Q: The target is a polyketide cyclase/dehydrase from Actinomycetes.

Target sequence: MWQHEYTAETAAAPHAVWAVLSDLDHWTDWDTSMEAVALDGPFEVGGTVTMTPIGQEPIVSVITRIEPGRAYADRTGFGGAVLDFSHTLTALPNGGTRVVHRLEITGPDVDRLGPELGPMITEDFPEAMAALLARAERVA

Starting antibody Fv, with heavy (HC) and light (LC) chains each numbered sequentially: VH: QVQLVQSGAEVKKPGASVKVSCKASGYTFTHYFIHWVRQAPGQGLEWMGRISGGNGVAKYAPRLQDRVTMTRDTSTSTVYMELSSLRSEDTAVYYCARFQVNEENYWGQGTTVTVSS VL: DVVMTQSPLSLPVTLGQPASISCKSSQSLRRRYIPSSLNWFQQRPGQSPRRLIYWAFIRDSGVPDRFSGSGSGTDFTLKISRVEAEDVGVYYCMQTYQLPYTFGQGTRLEIK

In silico complex, binder last:
């Protein structure tokens, strides 16, 4: 397994962070690596999301976790690598939120593809997290 | 299984138009782009454009933009490529294709268009 | 437009020997958060093309592991570790970094 995570904290409450994460129609407002994100039906585990990185073909992902105010996760694959992305939210005693953005790469080719894909894909986690939390703080 | 099945060969005169169809099956048509690529005899591949199965928005190669129109019909899962004002240099095999970074790619069988006087 | 330049254009190879094809782009295909948008296609005689590799180094399903891609930015390579008779055909690189998408000229691989 290849893995990487980035953690940040915000004064925004978990429900405010969740409101931004779960609003897939406006995902591109804070995730500037994407030119489009579209939910392909109901918002539910097993549902699909079509994500279009800037200048790229659409990528179909499957929602693997929906826990309102606590977690959103999805999965996609490239070759022999399976990529599991998650945002997990933990309430802080002061009313704020700790957010963990995590990528796990598994699959038959993880030893070859993990070190090649992982660093590239996770390079923008700090920037995307900052934009997510800034947006959550504005709606709080 | 995913299939892209194209319409049959066409013979056209200079100045005419041709409309090639590409019927998709085995996947959710509205989730993907369909690309058109052509290959003149003995030559390499040339990208002509793409169209979204979902919203029908097309993007064209600038060299062809004023002569090519791509449309789609979601009820039949079919894409059309129409090339107008045909010239002898448009003689080629025309392919439709789905290029997906996280799924297998698929190509139509090709449609030969011959432009001769 | 991004110009894709392949070398060699003709590549005679002895069966069982390695082969290497170079592709260079007129500008960087690198993005900060995804691999370079460079694809490799194979076209066997009389057939439609098929993609072997996308994102410079990701092998498509069903493509033998003797095919590998490498490179980043502007310089890319397709390698075949041991050429087999079924590998005869023309190989194209293609950038999907920006519109219009463009192919290299093709490299014709033959068994000598």
């Amino acid at each position: 397994m290849w893995q990487h995570e980035y953690t940040a904290e915000t004064a925004a409450a978990p429900h405010a962070v969740w409101a931004v994460l779960s609003d897939l129609d406006h995902w591109t407002d804070w995730d500037t690596s994407m030119e489009a994100v579209a939910l392909d039906g109901p918002f539910e585990v097993g549902g699909t999301v079509t994500m279009t990185p800037i200048g790229q073909e659409p990528i179909v992902s499957v929602i693997t976790r929906i826990e309102p105010g606590r977690a959103y996760a999805d999965r996609t694959g490239f070759g022999g690598a399976v990529l599991d992305f998650s945002h997990t939210l933990t309430a802080l005693p002061n009313g704020g939120t700790r957010v963990v953005h995590r990528l796990e790469i598994t699959g038959p080719d993880v030893d070859r593809l993990g070190p090649e894909l992982g660093p590239m894909i996770t390079e923008d986690f700090p920037e995307a997290m900052a934009a997510l939390l800034a947006r959550a703080e504005r709606v709080a | 299984q995913v299939q892209l099945v194209q319409s049959g060969a066409e013979v056209k005169k200079p100045g005419a138009s041709v409309k090639v169809s590409c019927k998709a099956s085995g996947y959710t048509f509205t989730h993907y782009f369909i690309h058109w690529v052509r290959q003149a005899p003995g030559q390499g591949l040339e990208w002509m454009g793409r169209i979204s199965g979902g919203n029908g928005v097309a993007k064209y190669a600038p060299r062809l933009q004023d002569r090519v129109t791509m449309t789609r019909d979601t009820s039949t899962s079919t894409v059309y490529m129409e090339l107008s004002s045909l010239r002898s240099e448009d003689t080629a095999v025309y392919y439709c294709a789905r290029f997906q970074v996280n799924e297998e790619n698929y190509w139509g069988q090709g449609t030969t268009v011959t432009v001769s006087s | 437009d991004v110009v894709m330049t392949q070398s060699p254009l003709s590549l005679p190879v002895t069966l069982g020997q390695p082969a290497s094809i170079s592709c260079k782009s007129s500008q960087s295909l690198r993005r900060r958060y995804i691999p370079s948008s460079l694809n490799w296609f194979q076209q066997r005689p009389g057939q439609s093309p098929r993609r072997l590799i996308y994102w410079a180094f990701i092998r498509d399903s069903g493509v033998p592991d003797r095919f590998s891609g490498s490179g980043s930015g502007t310089d890319f390579t397709l390698k075949i570790s041991r050429v087999e008779a079924e590998d005869v055909g023309v190989y194209y690189c293609m950038q999907t970094y920006q519109l219009p998408y463009t192919f290299g000229q093709g490299t014709r691989l033959e068994i000598k």

A: Every structure and outcome here is a computed prediction, with no lab measurement behind it.

Q: What does HC F99M do in the first trial?

A: It is expected to make little difference. In CDR-H3, the phenylalanine has no consistent contact with the target, and methionine only grazes target E57. The starting sequence remains the working design.

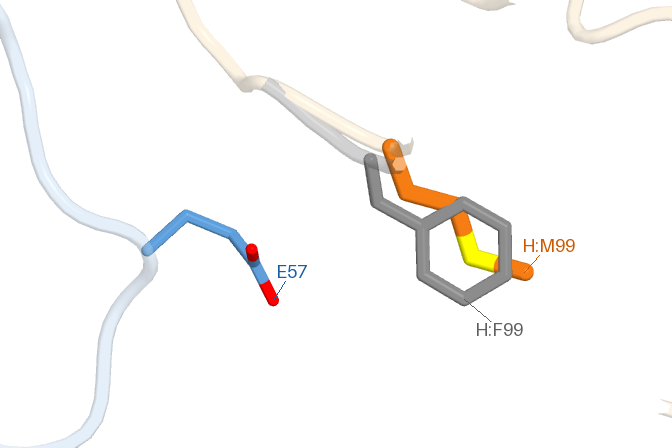
HC F99M beside target E57, with the old side chain gray, the new one orange and the target's residues blue. The close-ups each come from a single predicted structure, whose polar contacts are dashed; the text follows the consensus of the predictions, so the two can differ.

Q: And HC N102F, in the same loop?

A: That is expected to hurt badly. The asparagine lies against target I59 and F78 and hydrogen-bonds to target T76 and the V60 backbone. With phenylalanine, no reliable binding arrangement is predicted. The ring cannot make those bonds and may also be too bulky.

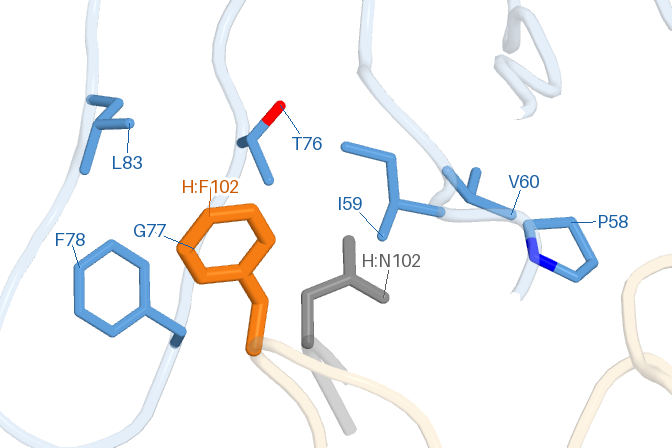
HC N102F among target I59, V60, T76 and F78.

Q: What if HC N102F comes with HC Q100N and LC W55I?

A: This combination is also expected to hurt severely, leaving the antibody's placement uncertain. Besides removing HC N102, it alters HC Q100, which hydrogen-bonds to the target P58 backbone, and LC W55 in CDR-L2, which rests on target I59 and F78. HC N102F is damaging alone, so the other replacements cannot be judged separately.

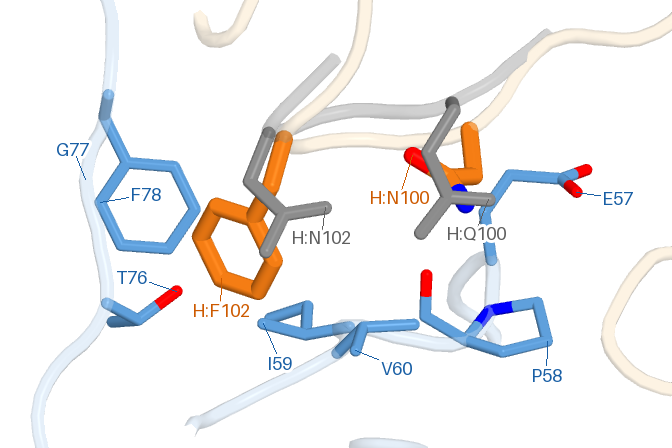
HC N102F and HC Q100N, overlaid on the earlier design's pose, near target P58, I59, V60 and F78.

Q: How does LC P35Y fare?

A: It is expected to hurt. This CDR-L1 proline sits against L117 and M120 on a target helix. Tyrosine keeps target M120 but trades L117 for I121, while LC I58 loses touch with target L113. The compact proline may fit this hydrophobic surface better.

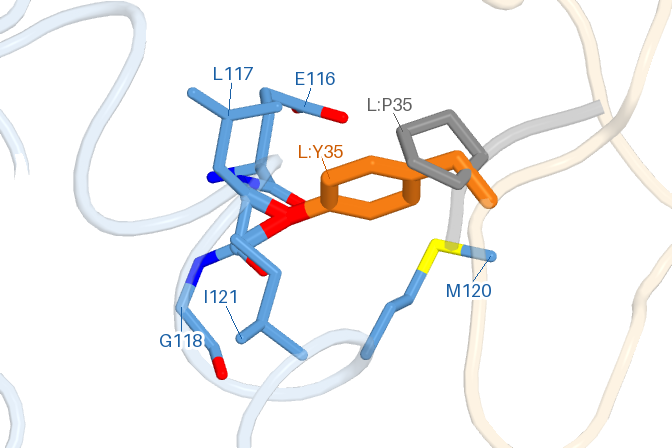
LC P35Y beside target L117, M120 and I121.

Q: What about a polar replacement, HC F99N?

A: The expected effect is about neutral, so it is not kept. Asparagine brushes target E57, where phenylalanine has no lasting contact. Changes elsewhere may offset each other: HC H31 gains a hydrogen bond to target D40, for example, while the LC F57 backbone loses one to target R112.

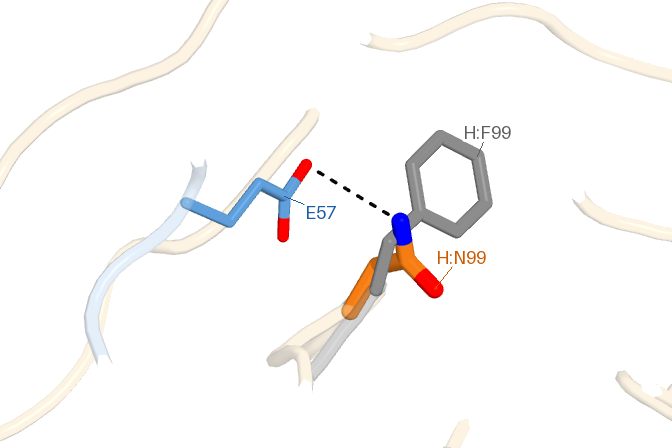
HC F99N near target E57.

Q: What happens with a small side chain, as in HC N102A?

A: Alanine is expected to hurt greatly, and the complex cannot be modelled with confidence. It lacks the amide that bonds to target T76 and the V60 backbone. Since both small and large nonpolar residues fare poorly here, asparagine's polar fit probably matters beyond size alone.

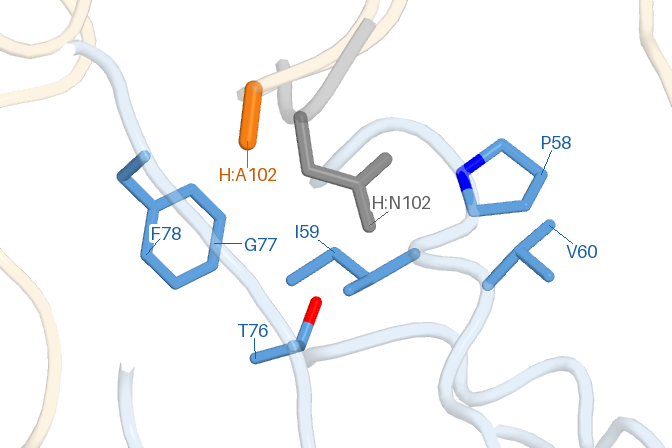
HC N102A, overlaid on the earlier design's pose, near target I59, V60, T76 and F78.

Q: And LC Y54D, in the framework?

A: It is expected to hurt a great deal. The tyrosine leans on target F78 and hydrogen-bonds to the target G79 backbone, whereas the aspartate variant has no dependable placement. A short, charged side chain probably neither reaches that backbone nor suits the hydrophobic ring.

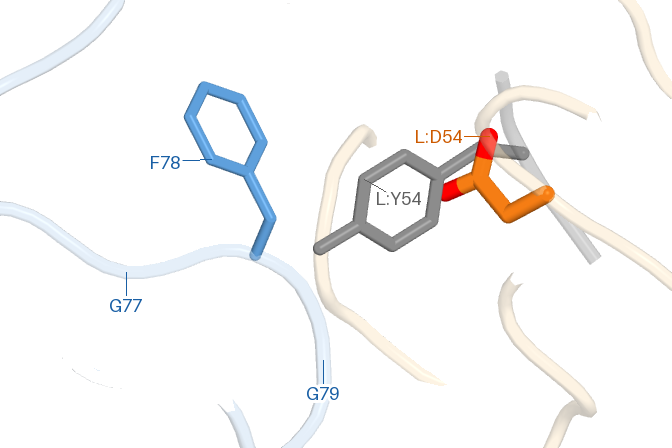
LC Y54D beside target G77, F78 and G79.

Q: What comes of LC Y33P in CDR-L1?

A: This is expected to help greatly, and it enters the working design. Tyrosine contacts target S33 and D124, while proline contacts target I121 and D124. HC Y32 also gains contact with target P58, and HC F99 and V101 with target E57, although HC F33 loses target P58 and LC P35 loses target L117. Proline restricts the backbone, so it may shape the loop in a way that seats both chains better.

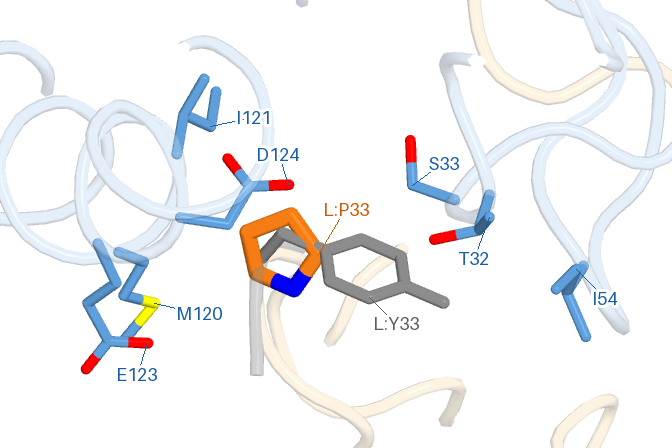
LC Y33P among target S33, I121 and D124.

Q: On that background, what does HC Y32F do?

A: No real change is expected, and tyrosine stays. In CDR-H1 it rests on target P58 and V60, while phenylalanine holds no stable contact. Neighbouring HC F33 picks up target E57 and P58, perhaps compensating, but HC V101 loses its backbone hydrogen bond with target P58.

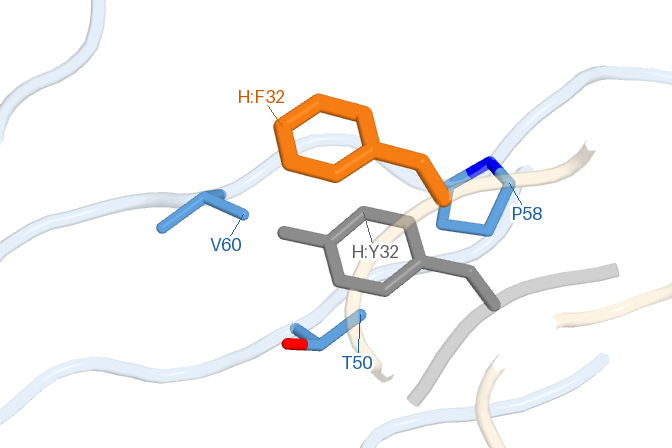
HC Y32F near target T50, P58 and V60.

Q: And HC T28I, in the same loop?

A: It is expected to neither help nor hurt, and is left out. Threonine hydrogen-bonds to target D40, whereas isoleucine finds no regular partner. That bond seems dispensable, or its loss is balanced by new contacts such as LC I34 against target P53.

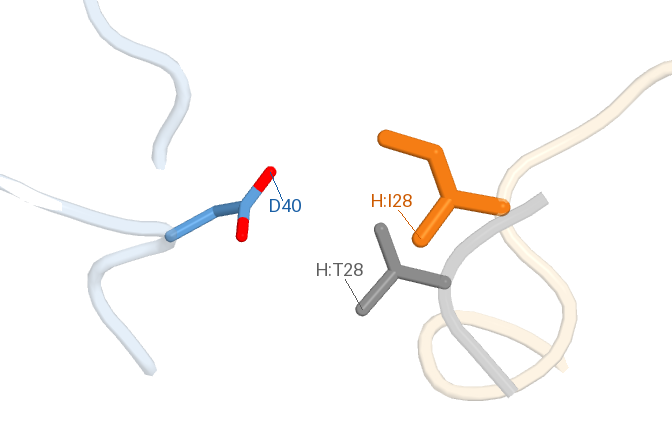
HC T28I beside target D40.

Q: How does LC I34A turn out?

A: Alanine is expected to help, and it joins the working design. Isoleucine presses against target Q56, while alanine only skims Q56 and M120. The backbones of LC R31 and R32 now hydrogen-bond to target Q56, although salt bridges from LC R30 to target E123 and from LC R32 to target E127 disappear. The smaller side chain may give target Q56 access to the CDR-L1 backbone.

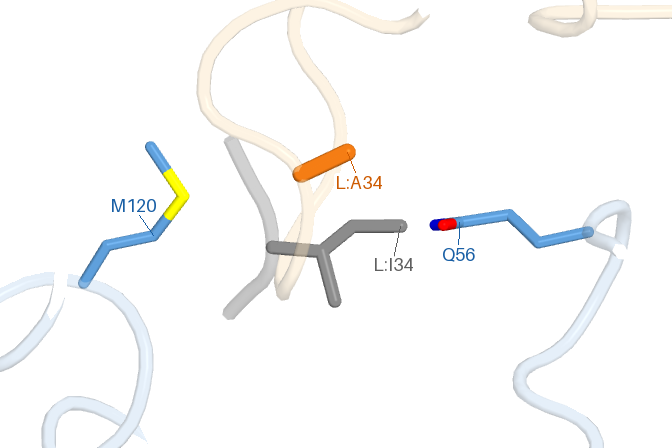
LC I34A near target Q56 and M120.

Q: What about HC Y32F, HC F33H and HC N105P together?

A: As a group they are expected to help, and all are carried forward. HC F32 keeps the tyrosine's contacts with target T50 and P58 and adds V60. HC H33 hydrogen-bonds to target E57, which the old phenylalanine only brushes. HC position 105, in CDR-H3, has no persistent target contact before or after. Elsewhere, HC N102 loses its bond to target T76, and LC R31 exchanges its bond to target Q56 for packing.

Histidine is a plausible contributor, since it gives a carboxylate a polar partner and HC Y32F alone is neutral on an earlier background. Still, this trial cannot assign the credit.

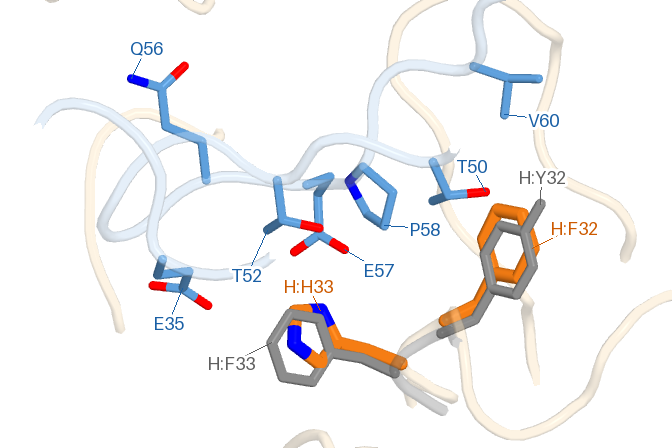
HC Y32F and HC F33H among target T50, E57, P58 and V60.

Q: What does LC I58F do in CDR-L2?

A: It is expected to hurt, so isoleucine stays. Isoleucine touches target F78, and phenylalanine reaches target G79, L113 and L117 as well. However, LC R31 loses contact with target Q56, and LC R32 loses both its backbone bond to that residue and its salt bridge with target D124. The larger ring may gain local packing by shifting CDR-L1's hold.

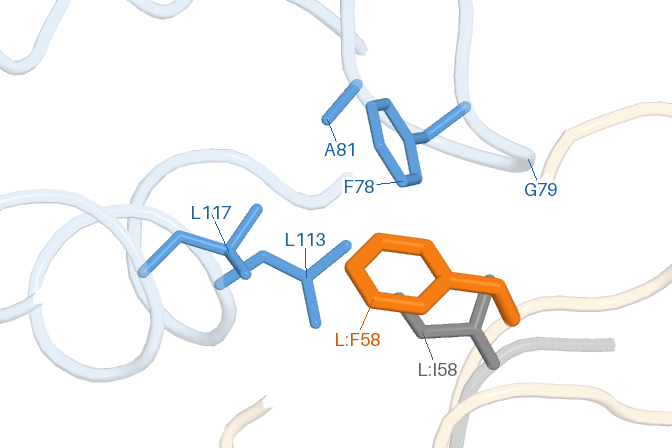
LC I58F among target F78, G79, L113 and L117.

Q: And HC F99K?

A: Lysine is expected to hurt badly and is not kept. Like phenylalanine in the working design, it lies against target E57, but no salt bridge appears. HC Q100 loses target V60, and LC R31 and R32 lose contacts with target Q56, while HC N102 bonds to target T76 and LC W55 to target Q56. These mixed changes do not clearly explain the drop. Burying a charge may be costly, though the tolerated, uncharged methionine and asparagine belong to a different background.

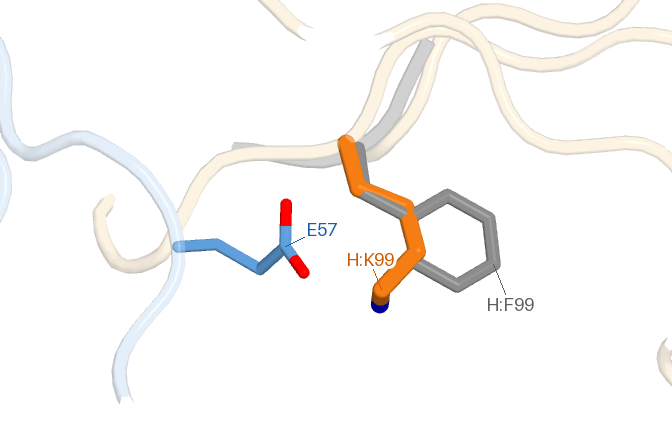
HC F99K beside target E57.

Q: Which design ranks highest overall?

A: The one carrying LC Y33P and I34A with HC Y32F, F33H and N105P. It is predicted to be far better than the start, and its interface is modelled with confidence.

Its sequence: VH: QVQLVQSGAEVKKPGASVKVSCKASGYTFTHFHIHWVRQAPGQGLEWMGRISGGNGVAKYAPRLQDRVTMTRDTSTSTVYMELSSLRSEDTAVYYCARFQVNEEPYWGQGTTVTVSS VL: DVVMTQSPLSLPVTLGQPASISCKSSQSLRRRPAPSSLNWFQQRPGQSPRRLIYWAFIRDSGVPDRFSGSGSGTDFTLKISRVEAEDVGVYYCMQTYQLPYTFGQGTRLEIK

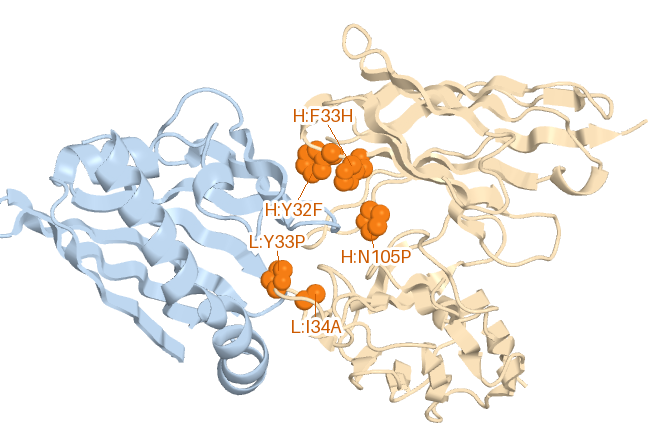
The whole final complex, with the target pale blue, the binder pale orange and side chains that differ from the start as orange spheres.

Q: What does this target want from a binder?

A: Around target I59, V60 and F78, the predictions favor packing combined with hydrogen bonds to the target backbone, supplied by asparagine at HC 102 and tyrosine at LC 54. Target E57 takes polar partners in the best design: HC H33, HC H35 and LC Y101 hydrogen-bond to it, and HC R50 forms a salt bridge.

In CDR-L1, the predictions favor compact residues, with proline at LC 33 and 35 and alanine at LC 34. In that arrangement LC P35 covers target L117 and M120, while LC R32 bonds to target Q56 and pairs with target E123 and D124.

They disfavor alanine or phenylalanine at HC 102, aspartate at LC 54, lysine at HC 99, and aromatic bulk at LC 35 or 58, even where it adds local contacts.